The target was hemerythrin from Paramagnetospirillum kuznetsovii. Its site was a mostly helical surface with an adjoining loop, where hydrophobic side chains lay among polar and charged ones.

Target sequence: MQSIQWDPSFSVGIAKLDDDHKKLIQLINSLYEAWNLGKDGLVIGSLFDALQVYTDSHFQREEAVLLALEYDRMPQQQHAHACLVGALQNFRTRYLAGGQATKPTAEMNAFLRSWLLDHILTEDLMYRALLASPESLALFDPYRLDL

Starting binder, an 80-residue helical minibinder: MNRKDELRIILEILLFILDSDGSNERPKRVIERFMRIVDKMDEEELVSAVEQILELFEDNGVELSENFEELIEQFIEDNQ

Co-folded model of the target and the binder:
């Protein structure tokens, strides 16, 4: 199973959002490790609980930034976030139906990797140029997203 | 799987639960300290660390999922 490594090209220009993406990578890698070690459904379920909570929190922070900047593709971003949340929930449902003896498969590994990288490389890089402007950055503390 | 790896997974899950808004900085620092020394712990120290963390979370009002509560209970019971 191949772990996901942070790459500087993933950066969207705000440290708090980049930290969110790094933690999502870490969560997915911990899930891969737990599957490889044959951990039971309590470990896998706990990691999925954390992944779902962190994903919701991250999308809320991201959407708050984009709303404050009046991002003109906001409906598309929100729709993509809803689809990603739904895809993660469907994956969890399939995992629970597979029982506690679920073993890692190439399909499971590819799903979580693609799920995260589609978020970063397809959606978030679309707004990266907006966040890189000095005028936009002056509106936010890069380590606190109190809007 | 060895008990040190189990504790490391528990500690990782706890860090993710503790939200990044800064309101849980003291519990985060305690968990990070245990993470650094887990390889040096014996079995009694591993169980004691989990028990100290549970007390810390209770004192700070941190809610845990049912899956995770059961995971912790199994970790403690497996030592006995």
């Amino acid at each position: 199973m191949q772990s996901i490594q942070w790459d500087p090209s993933f950066s969207v220009g705000i440290a708090k959002l980049d930290d969110d993406h790094k933690k999502l990578i870490q969560l997915i890698n911990s899930l891969y490790e737990a599957w490889n070690l044959g951990k039971d459904g309590l470990v896998i379920g706990s990691l999925f609980d954390a992944l779902q909570v962190y994903t919701d929190s991250h999308f809320q922070r991201e959407e708050a930034v984009l709303l404050a900047l009046e991002y003109d593709r906001m409906p598309q971003q929100q729709h993509a976030h809803a689809c990603l949340v739904g895809a993660l929930q469907n994956f969890r449902t399939r995992y629970l139906a597979g029982g506690q003896a679920t073993k890692p498969t190439a399909e499971m590994n590819a799903f979580l990797r693609s799920w995260l990288l589609d978020h970063i490389l397809t959606e978030d890089l679309m707004y990266r140029a907006l966040l890189a402007s000095p005028e936009s950055l002056a509106l936010f503390d890069p380590y606190r997203l109190d809007l | 799987m060895n008990r040190k790896d189990e504790l490391r997974i528990i500690l990782e899950i706890l860090l993710f639960i503790l939200d990044s808004d800064g309101s849980n900085e003291r519990p985060k620092r305690v968990i990070e300290r245990f993470m650094r020394i887990v390889d040096k712990m014996d079995e009694e120290e591993l169980v004691s660390a989990v028990e100290q963390i549970l007390e810390l979370f209770e004192d700070n009002g941190v809610e845990l999922s049912e899956n995770f509560e059961e995971l912790i209970e199994q970790f403690i019971e497996d030592n006995q």

None of these binders was made or assayed; all structures and binding effects were computed.

At the start, binder helix 1 lay against target Q26, L27, S30, K39, S46 and L47. Helix 4 and the loop before it covered target L42, V43, G45, S46 and D49. All mutations were in the binder, and each mutant was compared with the parent sequence, meaning the best design up to that point.

## F16Q and Q74Y

F16 in helix 1 rested on target Q26 and L27, and Q74 in helix 4 on target L42. As a result of F16Q and Q74Y, predicted affinity fell. The mutant could not be placed reliably on the target. Removing a nonpolar ring from beside target L27 may have hurt, but Q74Y could also have contributed.

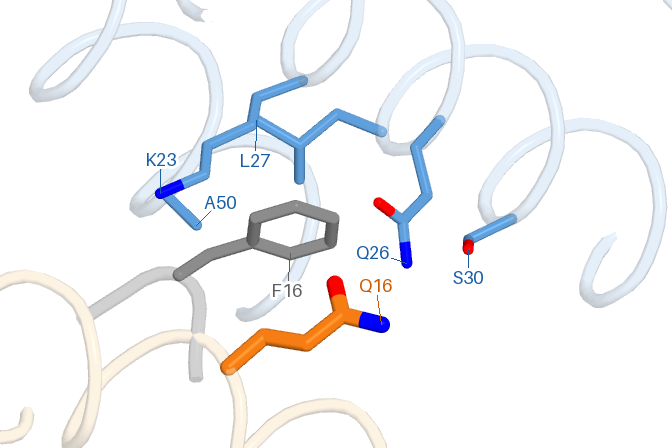
F16Q overlaid on the parent's pose near target Q26 and L27, with the old side chain gray, the new one orange and target residues blue. These views use one predicted model apiece and draw its polar contacts as dashes; only those that persist from model to model count as bonds in the text.

## E6L and I9L

Both mutations lay in helix 1, where E6 had no lasting target contact and I9 leaned on target K39. Relative to the parent sequence, modeled affinity was neither raised nor lowered, and the pair was not kept. L6 grazed target V43, while L9 packed against V43 instead of K39, apparently an even trade.

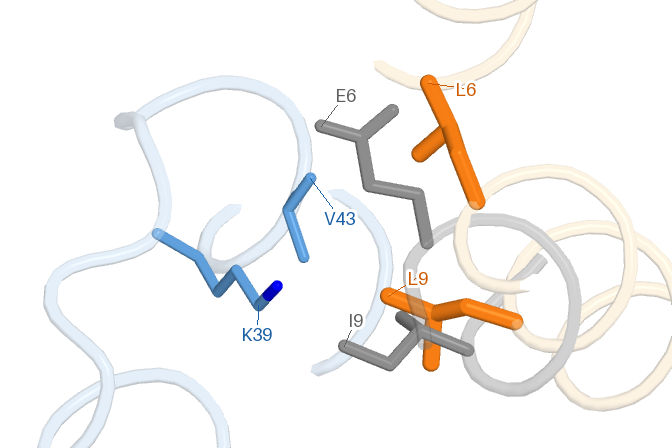
I9L and E6L beside target K39 and V43.

## S20D and S65R

S20 in helix 1 brushed target Y54 and R61, and loop residue S65 hydrogen-bonded to target D49. Modeling suggested that, upon S20D and S65R, the binder lost affinity. No dependable binding mode emerged. Both new charges looked complementary to the target, but the larger side chains may not have fitted where serine had.

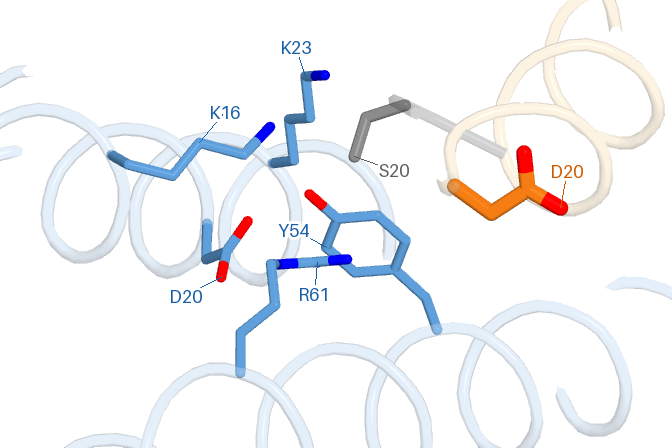
S20D near target K23, Y54 and R61.

## S20D and F68H

S20D, beside target Y54 and R61, was next paired with F68H in helix 4, where F68 met target S46 through packing and a backbone hydrogen bond. Predicted affinity was diminished versus the parent sequence, and the bound position was uncertain. The recurrence of S20D cast suspicion on it, although a smaller, more polar ring at position 68 could also have weakened packing.

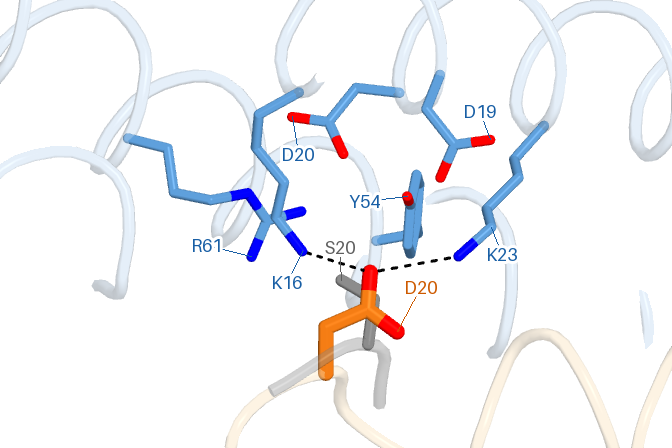
S20D with target K16, K23, Y54 and R61.

## N67H and Q74L

In helix 4, N67 sat against target G45 and hydrogen-bonded to target D49, while Q74 touched target L42. Together, N67H and Q74L tended to worsen computed binding. With no trustworthy complex to inspect, one plausible reason was that histidine could not reproduce the hydrogen-bond geometry of asparagine.

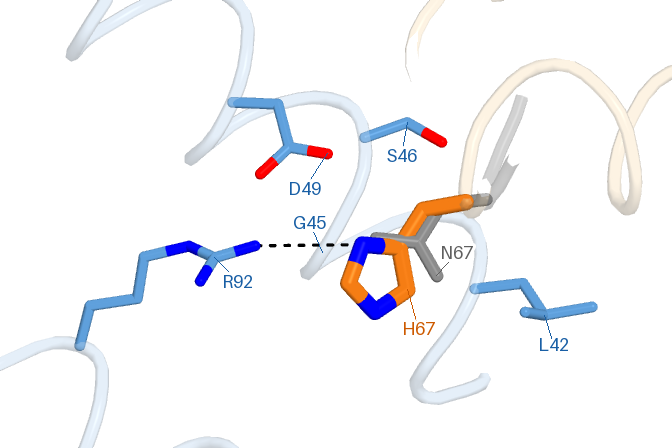
N67H near target G45, S46 and D49.

## Q52R and Q74R

Q52 in helix 3 made no persistent target contact, and Q74 lay on target L42. Our model suggested that Q52R with Q74R enhanced recognition of the target, and this mutant became the parent sequence. R74 still packed against L42 and added a salt bridge to target D40, while binder M1 eased away from target K39. R52 made no lasting contact, so R74 was the likelier cause, though it was not tried alone.

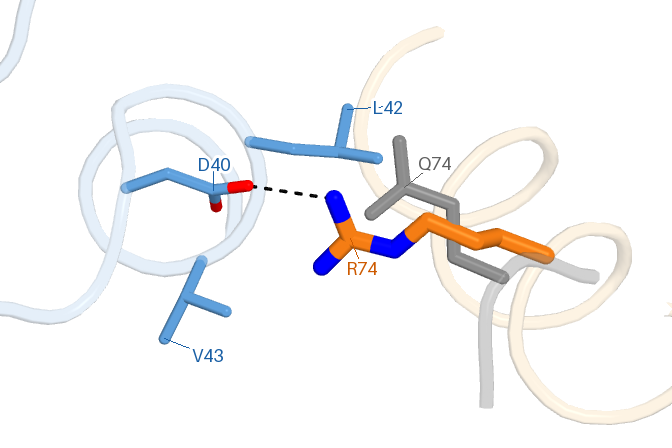
Q74R beside target D40, L42 and V43.

## D19E and L71I

D19 in helix 1 formed a salt bridge with target K23, and L71 in helix 4 covered target L42 and V43. As a result of D19E and L71I, a great deal of predicted affinity was lost. The model found no convincing complex. Isoleucine branches closer to the backbone than leucine and may have fitted this hydrophobic patch poorly, but the two effects were not separated.

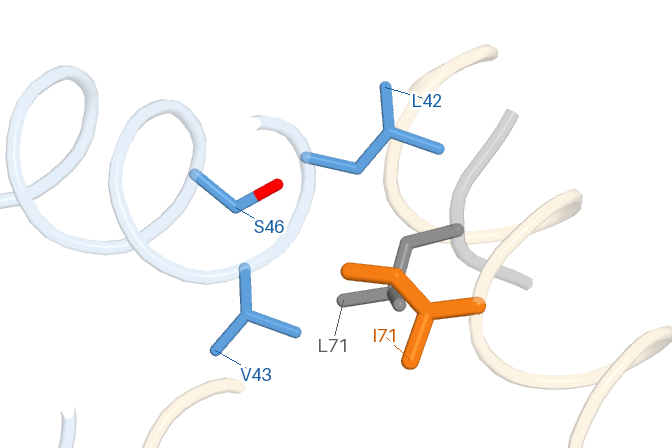
L71I near target L42, V43 and S46.

## F16Y and R74V

F16 contacted target K23, Q26 and L27, and R74 engaged target D40 and L42. Relative to the parent sequence, F16Y with R74V lowered the modeled affinity. Y16 stayed on Q26 and L27 and hydrogen-bonded to target S30 and the Q26 backbone, and binder M1 returned to target K39. V74, however, lacked the salt bridge and only skimmed L42, which probably outweighed those gains.

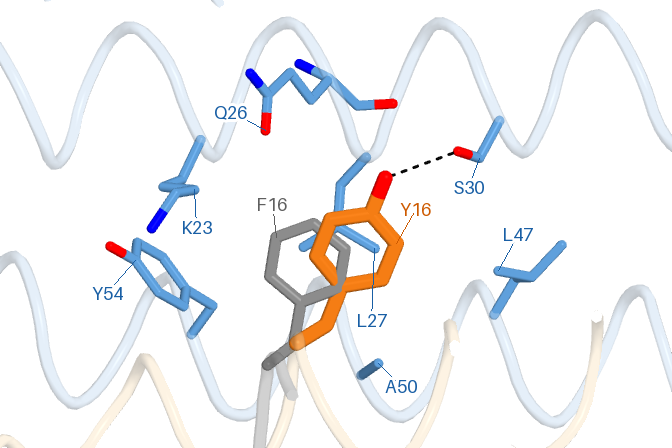
F16Y among target K23, Q26, L27 and S30.

## F16H, E70R and R74Q

This mutant altered F16, against target K23, Q26 and L27, and two helix 4 residues on target L42: E70 and the salt-bridging R74. Modeling suggested that the binder lost much of its affinity. Its placement was unresolved. A more polar ring at 16 and the removal of the charge facing target D40 were both plausible costs, and the role of E70R was unknown.

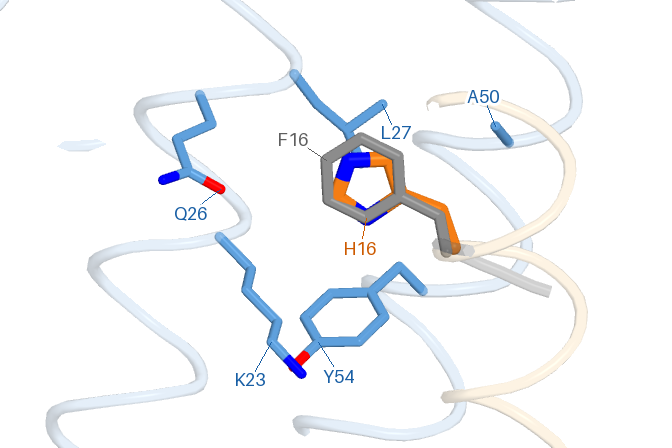
F16H near target K23, Q26 and L27.

## M1W and R74F

M1, at the binder's N terminus, lightly touched target K39, while R74 reached target D40 and L42. With M1W and R74F, predicted affinity was sharply diminished versus the parent sequence. No reliable bound structure was obtained. Phenylalanine cannot form the salt bridge to D40, and the bulky tryptophan may have added a penalty.

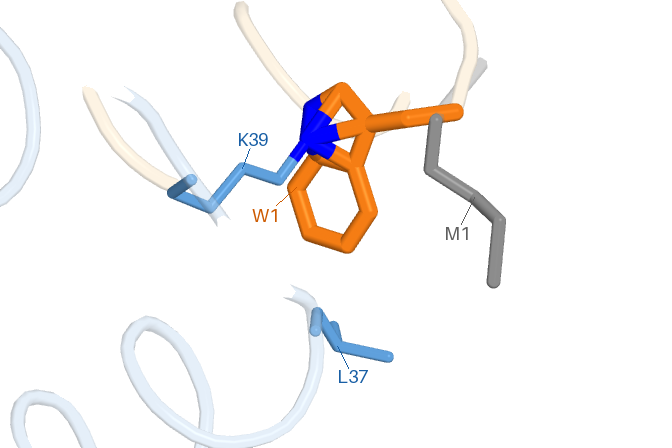
M1W beside target L37 and K39.

## E6I and E70V

E6 had no stable partner on the target, and E70 rested against target L42. The combination of E6I and E70V tended to worsen modeled binding. I6 found no partner either, V70 stayed on L42, and binder M1 regained its packing against target K39, so the contacts did not explain the loss. Valine's low helix propensity may have played a part.

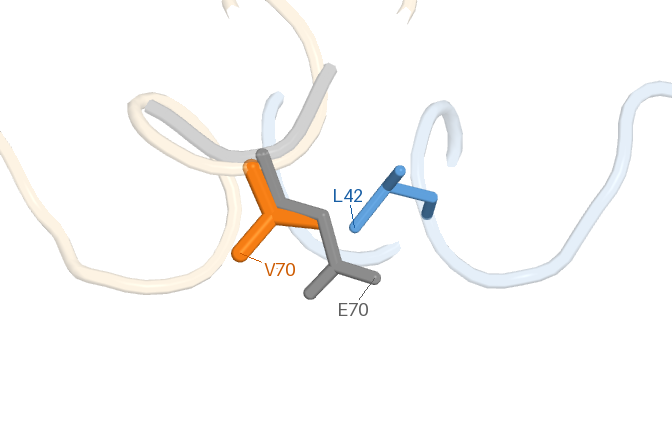
E70V next to target L42.

## D19E and S20A

In helix 1, D19 paired with target K23 and S20 lay against target Y54. Our model suggested that D19E with S20A enhanced recognition, and both were carried forward. E19 kept the salt bridge and also packed along K23. A20 stayed on Y54 and gained a backbone hydrogen bond to target R61.

Glutamate's extra reach may have helped, as may the preference of both new residues for helices. The result also pointed toward L71I as the problem in the earlier mutant containing D19E.

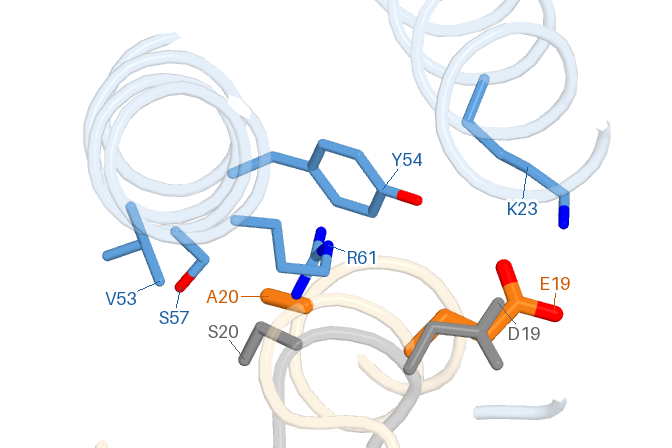
S20A and D19E with target K23, Y54 and R61.

## F16Y and E70Y

F16 lay over target Q26 and L27, and E70 over target L42. As a result of F16Y and E70Y, predicted affinity was neither gained nor lost, so the parent sequence stood. Both tyrosines preserved the packing, and Y16 again hydrogen-bonded to target S30 and the Q26 backbone. Those bonds may only have repaid the cost of stripping water from the hydroxyl. This made R74V the likelier source of the earlier loss alongside F16Y.

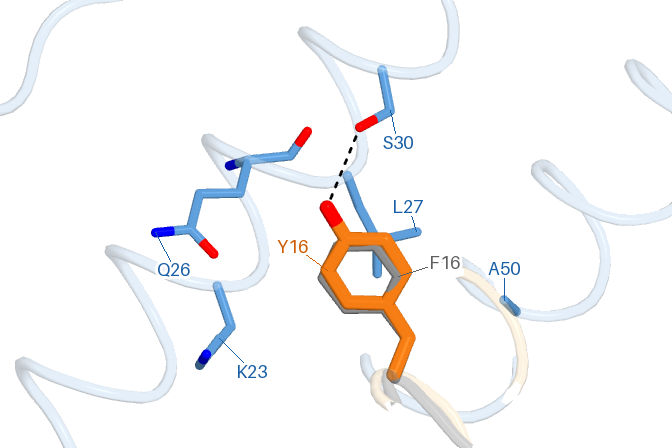
F16Y beside target Q26, L27 and S30.

## E25D, K28M and F34Y

E25, K28 and F34 belonged to helix 2, and none held a contact with the target. Relative to the parent sequence, the triple mutant had about the same computed affinity, and it was set aside. The new residues did not engage the target either, consistent with helix 2 lying outside the interface.

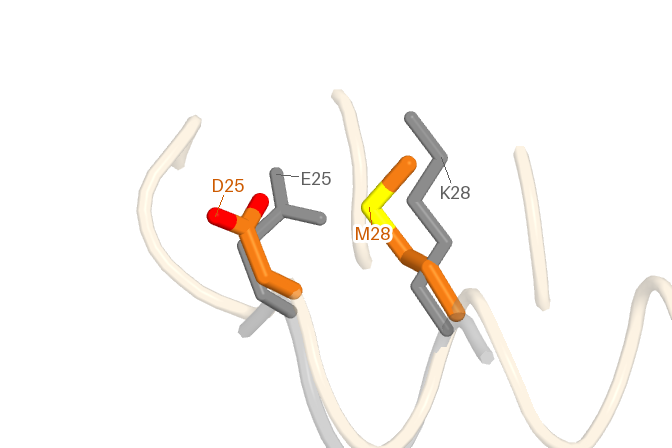
E25D and K28M, with no target residue close enough to draw.

## L14A, I37G and D59E

L14, I37 and D59 sat in helices 1, 2 and 3, respectively, all without sustained target contact. Modeling suggested that, upon L14A, I37G and D59E, the binder gained affinity, and the mutant became the parent sequence. The new residues also stayed off the target, but binder I17 now packed against target A50, and binder N67 against target S46. Smaller side chains may have let the helices settle differently, though no single mutation could be credited.

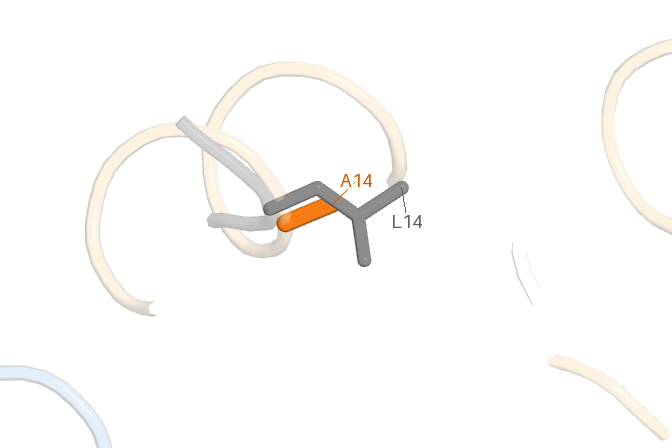
L14A, with no target residue near enough to show.

## I13L and S65A

I13 in helix 1 nestled against target S46 and L47, and S65 hydrogen-bonded to target D49. With I13L and S65A, predicted affinity was greatly diminished versus the parent sequence. L13 kept the same partners, but A65 only grazed D49. Packing was also lost between binder I17 and target A50, and between binder F68 and target S46. The missing serine hydroxyl, a shift caused by leucine's shape, or both could have been responsible.

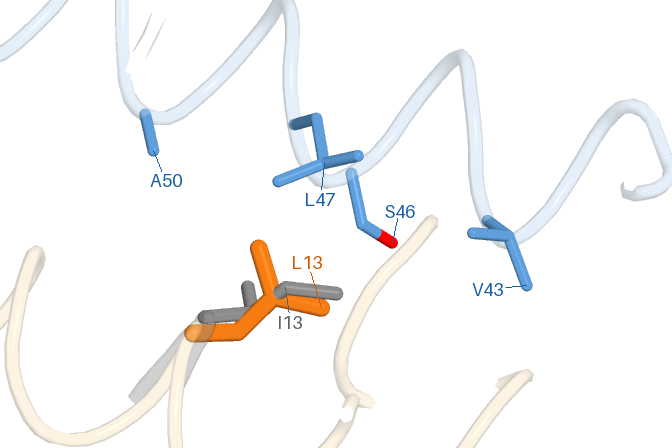
I13L among target V43, S46, L47 and A50.

## I13L, I17K and N67M

I13 touched target S46 and L47, and I17 touched target A50. N67 lay on target G45 and S46, with a backbone hydrogen bond to S46 and another hydrogen bond to target D49. The three mutations together worsened modeled binding severely.

L13 retained its contacts, but K17 left A50 and merely brushed target V53. M67 lay on target L42 and G45 with neither hydrogen bond, and binder F68 again lost its packing on S46. That repeated loss hinted at I13L, while a charge beside nonpolar A50 and the missing bonds were also likely costs.

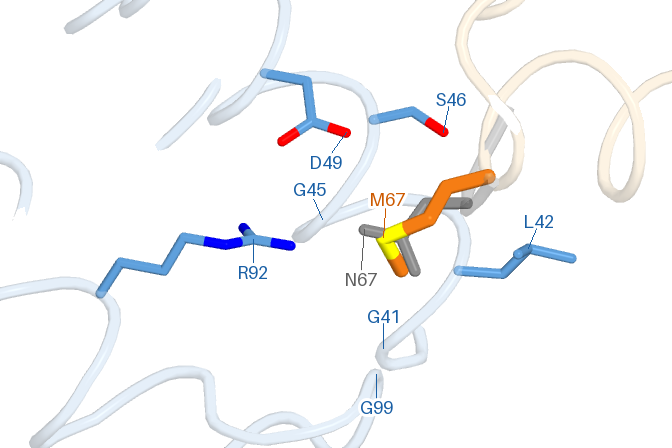
N67M near target L42, G45, S46 and D49.

## The final design and what the target favored

The best design carried L14A, D19E, S20A, I37G, Q52R, D59E and Q74R. It was predicted to bind far better than the starting binder, with a confidently modeled interface.

Final sequence: MNRKDELRIILEIALFILEADGSNERPKRVIERFMRGVDKMDEEELVSAVERILELFEENGVELSENFEELIERFIEDNQ

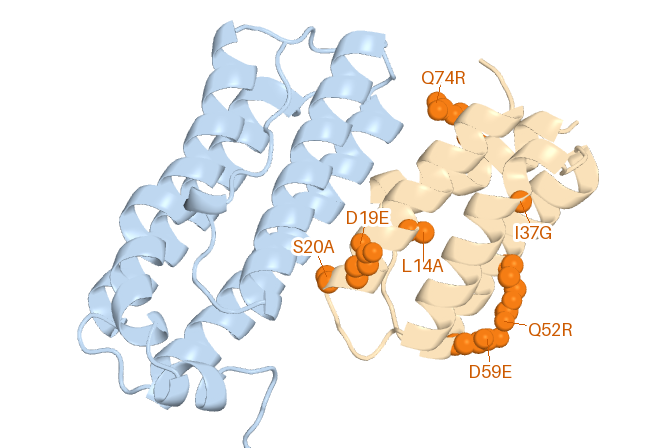
The final complex, with the target pale blue, the binder pale orange and side chains that differ from the start as orange spheres.

Along binder helix 1, the predictions favored a nonpolar face: I9 on target K39 and V43, I13 on target S46 and L47, I17 on target A50, and phenylalanine or tyrosine at 16 on target Q26 and L27. Around that face, E12 hydrogen-bonded to target S30, a glutamate at 19 paired with target K23, and a small alanine at 20 fitted by target Y54 and R61.

On helix 4 and its preceding loop, they favored short hydrogen-bonding side chains at 65 and 67 facing target D49, F68 on target S46, and leucine at 71 on target L42 and V43. Arginine at 74 offered both packing on L42 and a charge for target D40.

The changes to avoid, as inferred from mutants that each combined several, were removing the partners of target D40 or D49, placing glutamine or histidine at 16, and adding charge at 17 or 20. Even swaps between leucine and isoleucine at 13 and 71 appeared only alongside large predicted losses, suggesting that side-chain shape mattered there as well as hydrophobicity.